# Side-chain swaps in a minibinder against a flavin-dependent reductase

The target, a flavin-dependent reductase from Actinomycetes (possibly one domain of it): MMVSAEQYRAALRRHPAGVAIVTMASASGPVGFTATSFASLSLNPPLVSFNITHTSSSIAAMRAANSVIVHLPGAEQLELAQRFSRSAEHRFSDLSSWHLLPTGEPVLDGVPTWLRVRVDRRIAAGDSTLVVGAVAQIHCEDSPARPEPLLYHDGAYLCTQPLT

The starting minibinder, 73 residues long: MMSLDELLKEIAKNAKNPRKDLKKLLEILEKEGDEEYKEAIKAIRKVLKSDSKWAHYAFLNIFYHAWKEAKKQ

Modelled complex:
Amino acid sequence: MMVSAEQYRAALRRHPAGVAIVTMASASGPVGFTATSFASLSLNPPLVSFNITHTSSSIAAMRAANSVIVHLPGAEQLELAQRFSRSAEHRFSDLSSWHLLPTGEPVLDGVPTWLRVRVDRRIAAGDSTLVVGAVAQIHCEDSPARPEPLLYHDGAYLCTQPLT
Amino acid sequence: MMSLDELLKEIAKNAKNPRKDLKKLLEILEKEGDEEYKEAIKAIRKVLKSDSKWAHYAFLNIFYHAWKEAKKQ
């Protein structure tokens, strides 16, 4: 006997998530999606993980990609995170908002932190795939102010305030 | 009349049809005849022979950013 999809969603909406945007090259052009499943995994070697549902418009590109860019937007990049959670049709139509790395991956401009991640494993699990990747390159914005984090919780985007 | 700068600013905001945008870029570069663009013209012609949307998007993005960087001079 298994829990219902309704029970599952209702329970998990109570847990906040960090927001990531994953981008990659594909045969049909640049592809990207917003993920709330991003996690650190290992320091040695440096590994991260994230999930993609099999119904995602990005699934074919994700299955074929050797490397991706994982962006960690701050609160100031809310519009960007929303764009990559909406319809896939126009995510890359603004040429001024992204550029290609020499290795070929699309990078979104103006995001304070991003990682170039080589895909290590793809693990099918129910209706989703868990992607494990090795961090090959790190970009951190050189700024005196640290960016405010962007969170997703119970259908809303939030930032943080220290309790202490 | 549409200049290269005007075209690139327009394309940058809404590159929904990259093959069509590449054709427009090619026409303007050929009309201007600037020696600086001879290699870009050759590259665009090669890219347009392909049906690869990736190649079309990639070229436009690379060209736009190279043009934008040159304008900072």

The site combined two stretches of the target. Ala25 to Pro30 formed a turn between strands, while His90 to Leu100 ran through short helical and loop segments into a strand. The binder faced them with helix 1, the loop after it, and helix 4.

All structures and outcomes here reflect a prediction model's reading of the interface, and none was measured in a laboratory. Each variant carried one swap in the binder and was compared with the template, the best design up to that point.

## The middle of binder helix 4

With p.Asn61Phe, computed binding went down. The binder's Asn61 had hydrogen-bonded to the target backbone at Leu95, Trp98 and Leu100, and rested against Trp98. The variant could not be placed reliably on the target. Phenylalanine is bulkier and has no amide, so it probably left those backbone groups without a partner.

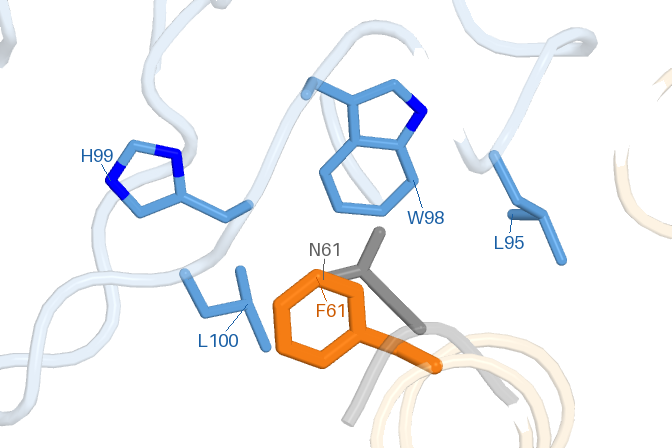
The p.Asn61Phe swap near target Leu95, Trp98, His99 and Leu100, with the old side chain gray, the new one orange and target residues blue. Throughout, dashed lines are the polar contacts of just the one model drawn; the description keeps to bonds found in a majority of the models.

The p.Leu60Phe variant came out behind in the prediction. Binder Leu60 had only grazed target Leu95, yet with phenylalanine there the binding arrangement became uncertain. A rigid ring may have crowded the interface or the binder's own helices.

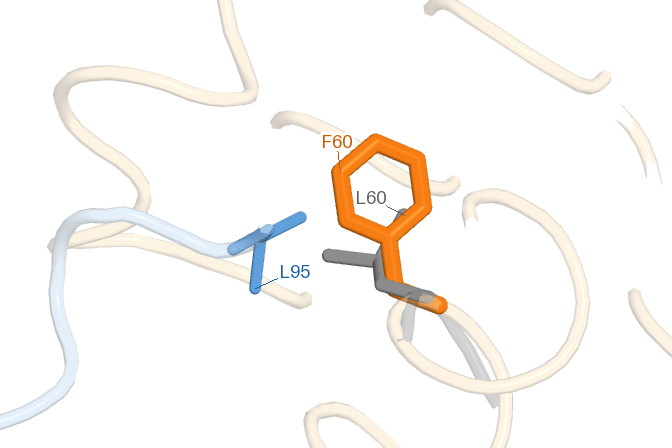
The p.Leu60Phe swap beside target Leu95.

## Binder helix 1 and its loop

Computed binding held about level with p.Lys16His. In the binder's loop, Lys16 had lain against target His90 and hydrogen-bonded to it, whereas the shorter histidine merely brushed Ser93. The link to His90 therefore seemed dispensable, and the template kept its lysine.

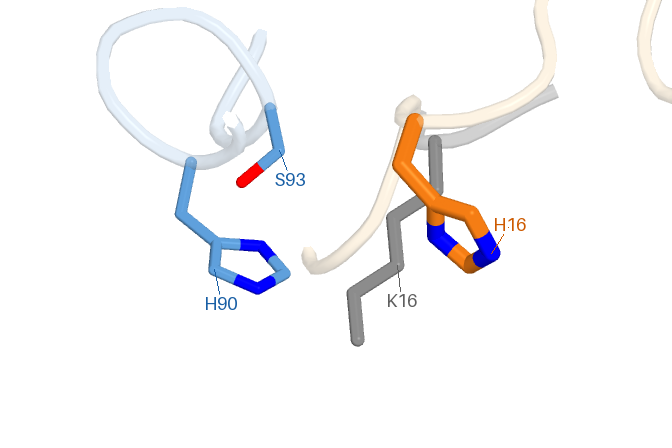
The p.Lys16His swap with target His90 and Ser93.

For p.Ile11Leu, the prediction was essentially unchanged. Both side chains sat in helix 1 with only glancing contact to target Ser93 and Leu95. Moving the branch point of a hydrophobic residue so lightly engaged apparently mattered little.

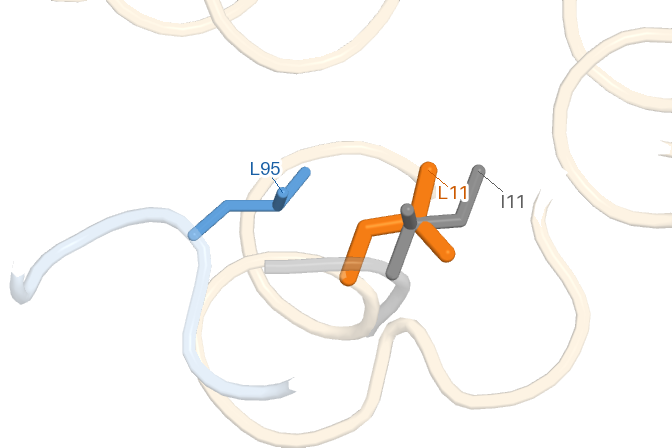
The p.Ile11Leu swap near target Leu95.

The p.Ala15Gly swap left computed binding about where it was. Glycine gave up the contact that binder Ala15 had made with target Leu95 but preserved the main-chain hydrogen bond with Ser93. This suggested that the loop's backbone mattered more here than the methyl group.

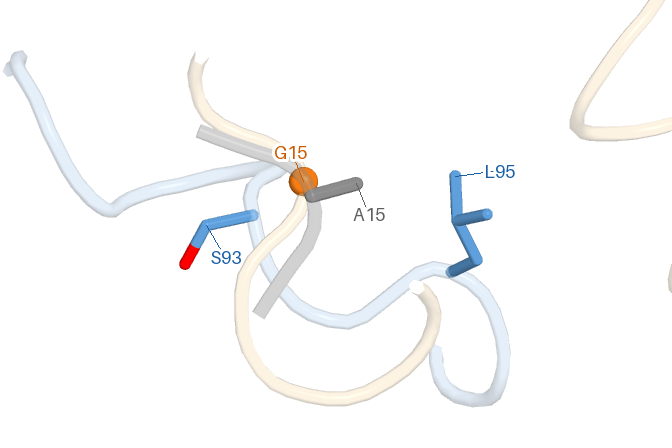
The p.Ala15Gly swap alongside target Ser93 and Leu95.

## Around target Leu95 and Leu100

Computed binding fell with p.Ala58Leu. Ala58, in binder helix 4, had made only faint contact with target Leu100, and the leucine variant had no dependable placement. The small residue may have occupied a space too tight for a branched chain, so a faint contact did not necessarily mean spare room.

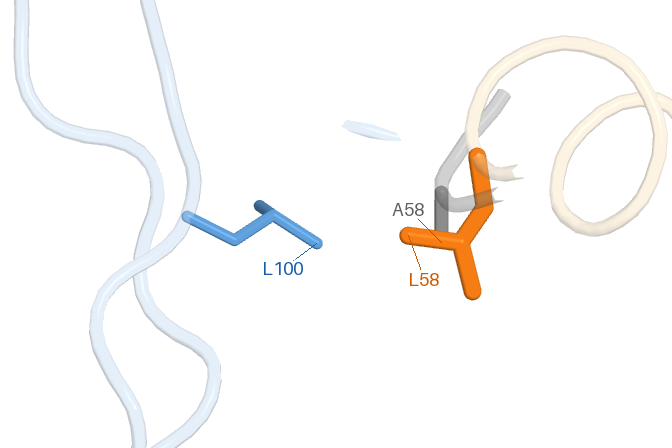
The p.Ala58Leu swap next to target Leu100.

The p.Ala12Leu variant finished roughly even with the template in the prediction. Position 12 of helix 1 kept its backbone hydrogen bond with target Leu95. The new leucine also nestled against Leu95, as did binder Leu60, but the added hydrophobic contact brought no clear benefit.

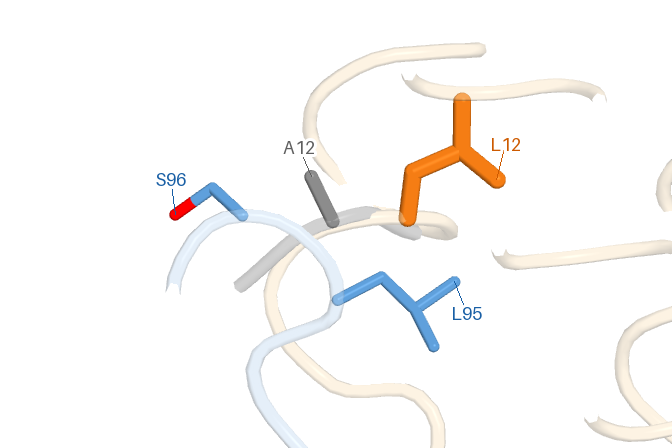
The p.Ala12Leu swap with target Leu95 and Ser96.

With p.Ile62Leu, computed binding scarcely moved. Binder Ile62, in helix 4, had leaned on target Leu100, while leucine only skimmed it. Close packing at this spot appeared to contribute little.

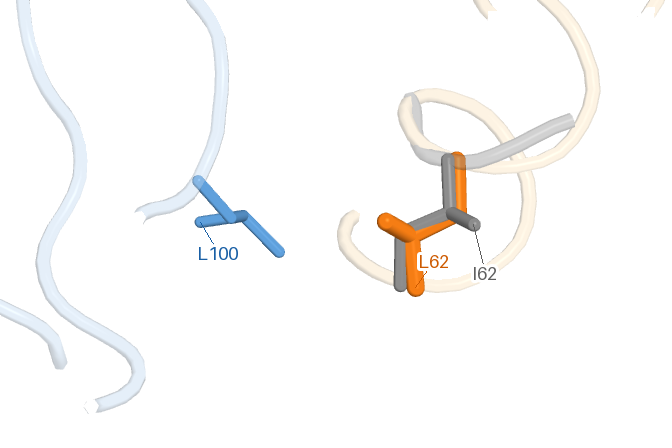
The p.Ile62Leu swap facing target Leu100.

At the same position, p.Ile62Met also made no real difference to the prediction. The flexible methionine loosened the contact with target Leu100 much as leucine had. All three hydrophobic residues served about equally, and the starting design remained the template.

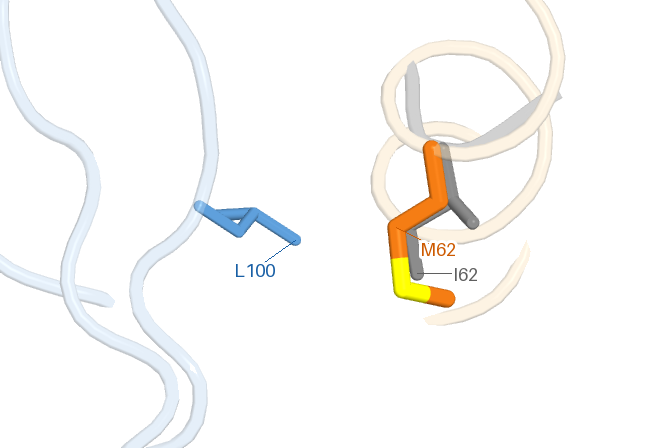
The p.Ile62Met swap facing target Leu100.

## Along the target's turn and its Ser93–Leu100 stretch

Computed binding went up with p.Trp54Gln. Trp54, in binder helix 4, had spread across target Ala25, Gly29, Pro30 and Leu100. Glutamine kept only Ala25 and Gly29, while binder Ile11 settled against target Leu95.

The lost contacts did not explain the gain. Possibly a slimmer, polar side chain suited the exposed backbone of the turn and let the binder seat differently. This variant became the template.

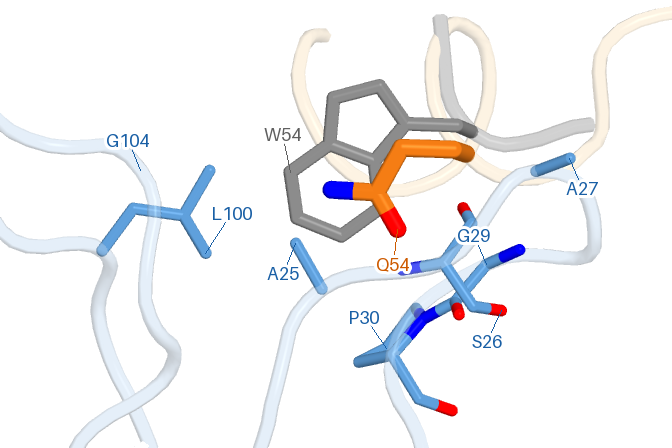
The p.Trp54Gln swap with target Ala25 to Ala27, Gly29, Pro30 and Leu100.

The p.Asn61Pro variant came out far behind in the prediction. In the template, binder Asn61 hydrogen-bonded to the backbone of target Leu95 and Trp98 and touched Trp98. With proline, no trustworthy arrangement emerged. Like phenylalanine, proline lacks the side-chain amide, which pointed to those bonds as important. It also tends to kink a helix, which may have deepened the loss.

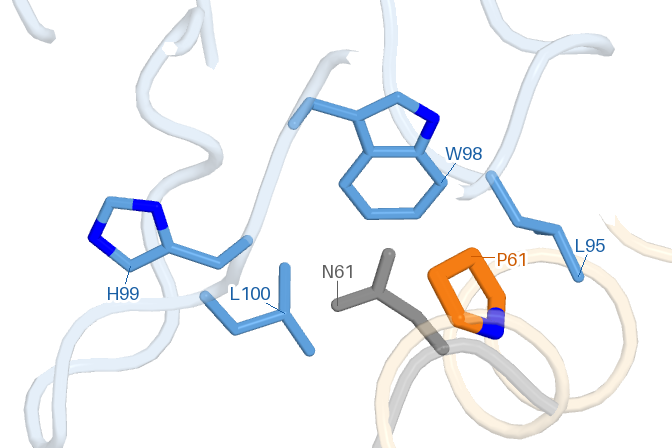
The p.Asn61Pro variant laid onto the earlier design's pose, near target Leu95, Trp98, His99 and Leu100.

After p.Lys13Asn, computed binding stayed much the same. Lys13 of binder helix 1 had brushed target Ser93 and Asp94, and asparagine sat more closely against Asp94. Removing a positive charge near that acidic residue carried no evident net cost. The swap was not retained.

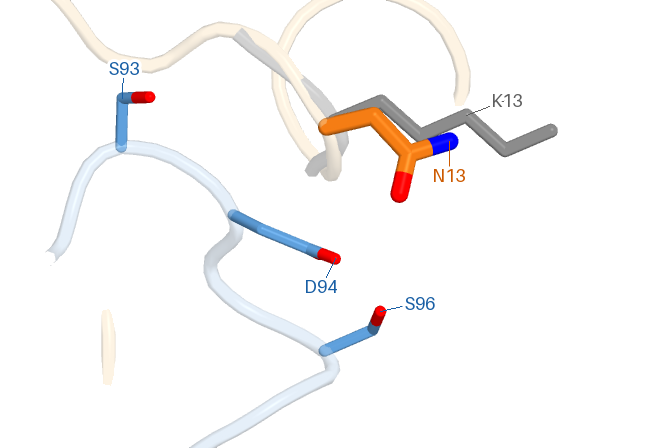
The p.Lys13Asn swap near target Ser93, Asp94 and Ser96.

With p.Tyr57Trp, computed binding went up sharply. Tyr57, in binder helix 4, had rested on target Pro30 and Trp98, and tryptophan kept both while extending to Gly29. Aromatic faces pair well with proline rings and with the bare backbone of glycine, so the broader indole probably covered this surface more fully.

The gain came even though binder Ile11 lost its packing against target Leu95, and Lys16 its packing against His90. The template now carried p.Trp54Gln+p.Tyr57Trp.

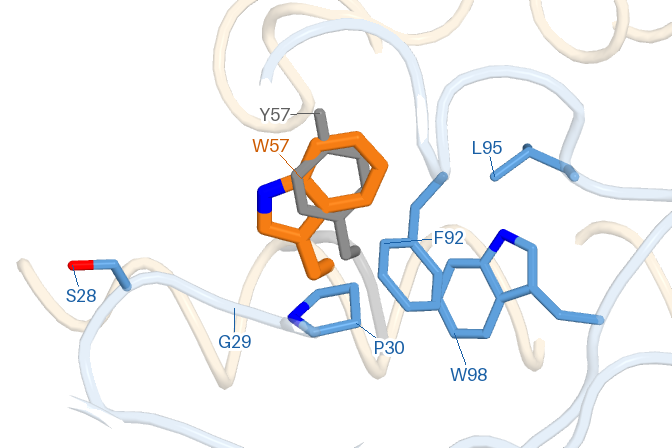
The p.Tyr57Trp swap among target Ser28, Gly29, Pro30, Phe92, Leu95 and Trp98.

## The binder's N-terminal half

Computed binding dropped steeply with p.Ala15Pro. Binder Ala15 had shared a main-chain hydrogen bond with target Ser93 and lain against Ser93 and Leu95. The proline variant's position on the target was unresolved. Glycine had earlier been tolerated here, so the likely problem was proline's backbone, which has no NH to donate and restricts the loop's shape.

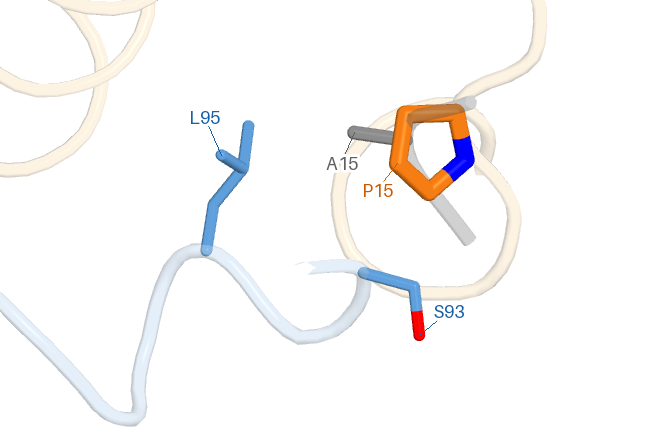
The p.Ala15Pro swap beside target Ser93 and Leu95.

The p.Ala12Gly variant came out ahead in the prediction. The backbone hydrogen bond from binder position 12 to target Leu95 persisted, and the changes appeared in helix 4. Binder Gln54 shifted from target Gly29 to Ser26 and Ala27, and binder His65 gained contact with target Ser96.

Glycine may have allowed a small adjustment of the whole binder. Since leucine had done no harm here in the starting design, simple crowding was an unconvincing explanation. The swap joined the template.

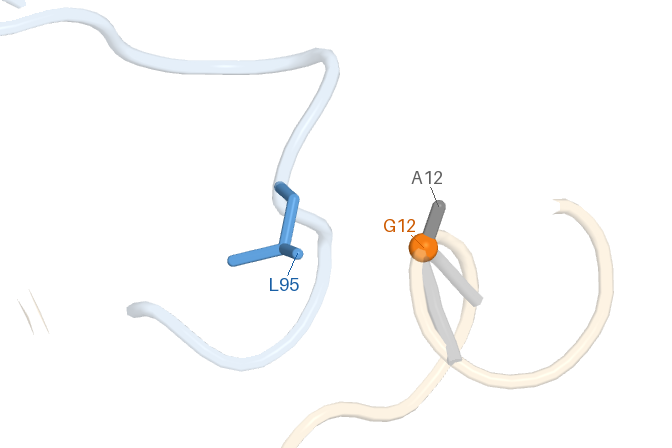
The p.Ala12Gly swap next to target Leu95.

For p.Glu36Ala, computed binding was about unchanged. Neither residue at this helix 3 position had lasting contact with the target. Elsewhere, binder Gln54 returned to target Gly29, losing its contacts with Ser26 and Ala27, including a backbone hydrogen bond with Ala27. The backbone of binder Ala15 gained a hydrogen bond to target Ser93. These shifts suggested that Gln54 had more than one workable position, and the template stayed as it was.

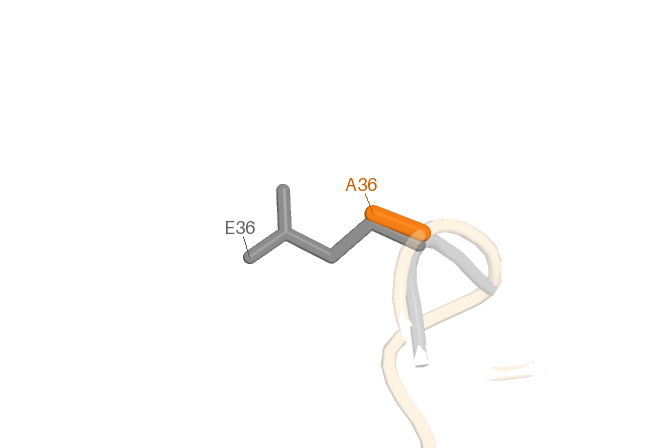
The p.Glu36Ala swap, with no target residue close enough to be drawn.

## The whole interface

The best design overall carried p.Ala12Gly+p.Trp54Gln+p.Tyr57Trp. It came out far ahead of the starting design in the prediction, with a confidently modelled interface.

Its sequence: MMSLDELLKEIGKNAKNPRKDLKKLLEILEKEGDEEYKEAIKAIRKVLKSDSKQAHWAFLNIFYHAWKEAKKQ

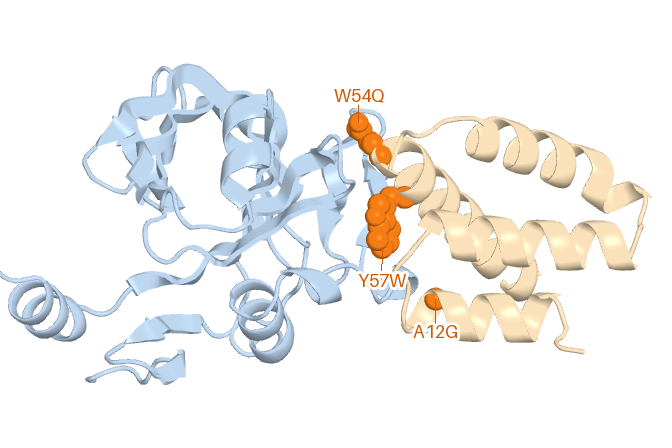
The whole final complex, with the target pale blue, the binder pale orange and side chains that differ from the start as orange spheres.

The predictions favored a binder that paired with the target's exposed backbone. On helix 4, Asn61 and His65 hydrogen-bonded to the main chain of target Leu95 and Trp98. Binder Gly12 made a backbone hydrogen bond with target Leu95, while binder Asn14 and Ala15 did so with target Ser93. Position 61 appeared to need a compact polar side chain, glycine did best at 12, and alanine or glycine served at 15.

At the target's turn, the predictions favored a broad aromatic, tryptophan, at binder position 57, covering target Gly29, Pro30 and Trp98. At binder position 54 they preferred the slimmer, polar glutamine to tryptophan. Binder Leu60 and Tyr64 supplied hydrophobic contact with target Leu95, although Tyr64, like Asn14 and His65, was never varied. Binder positions 11, 13, 16, 36 and 62 tolerated the swaps tried.

The changes to avoid, according to the predictions, were proline at binder positions 15 and 61, phenylalanine at 60 and 61, and leucine in place of the small Ala58.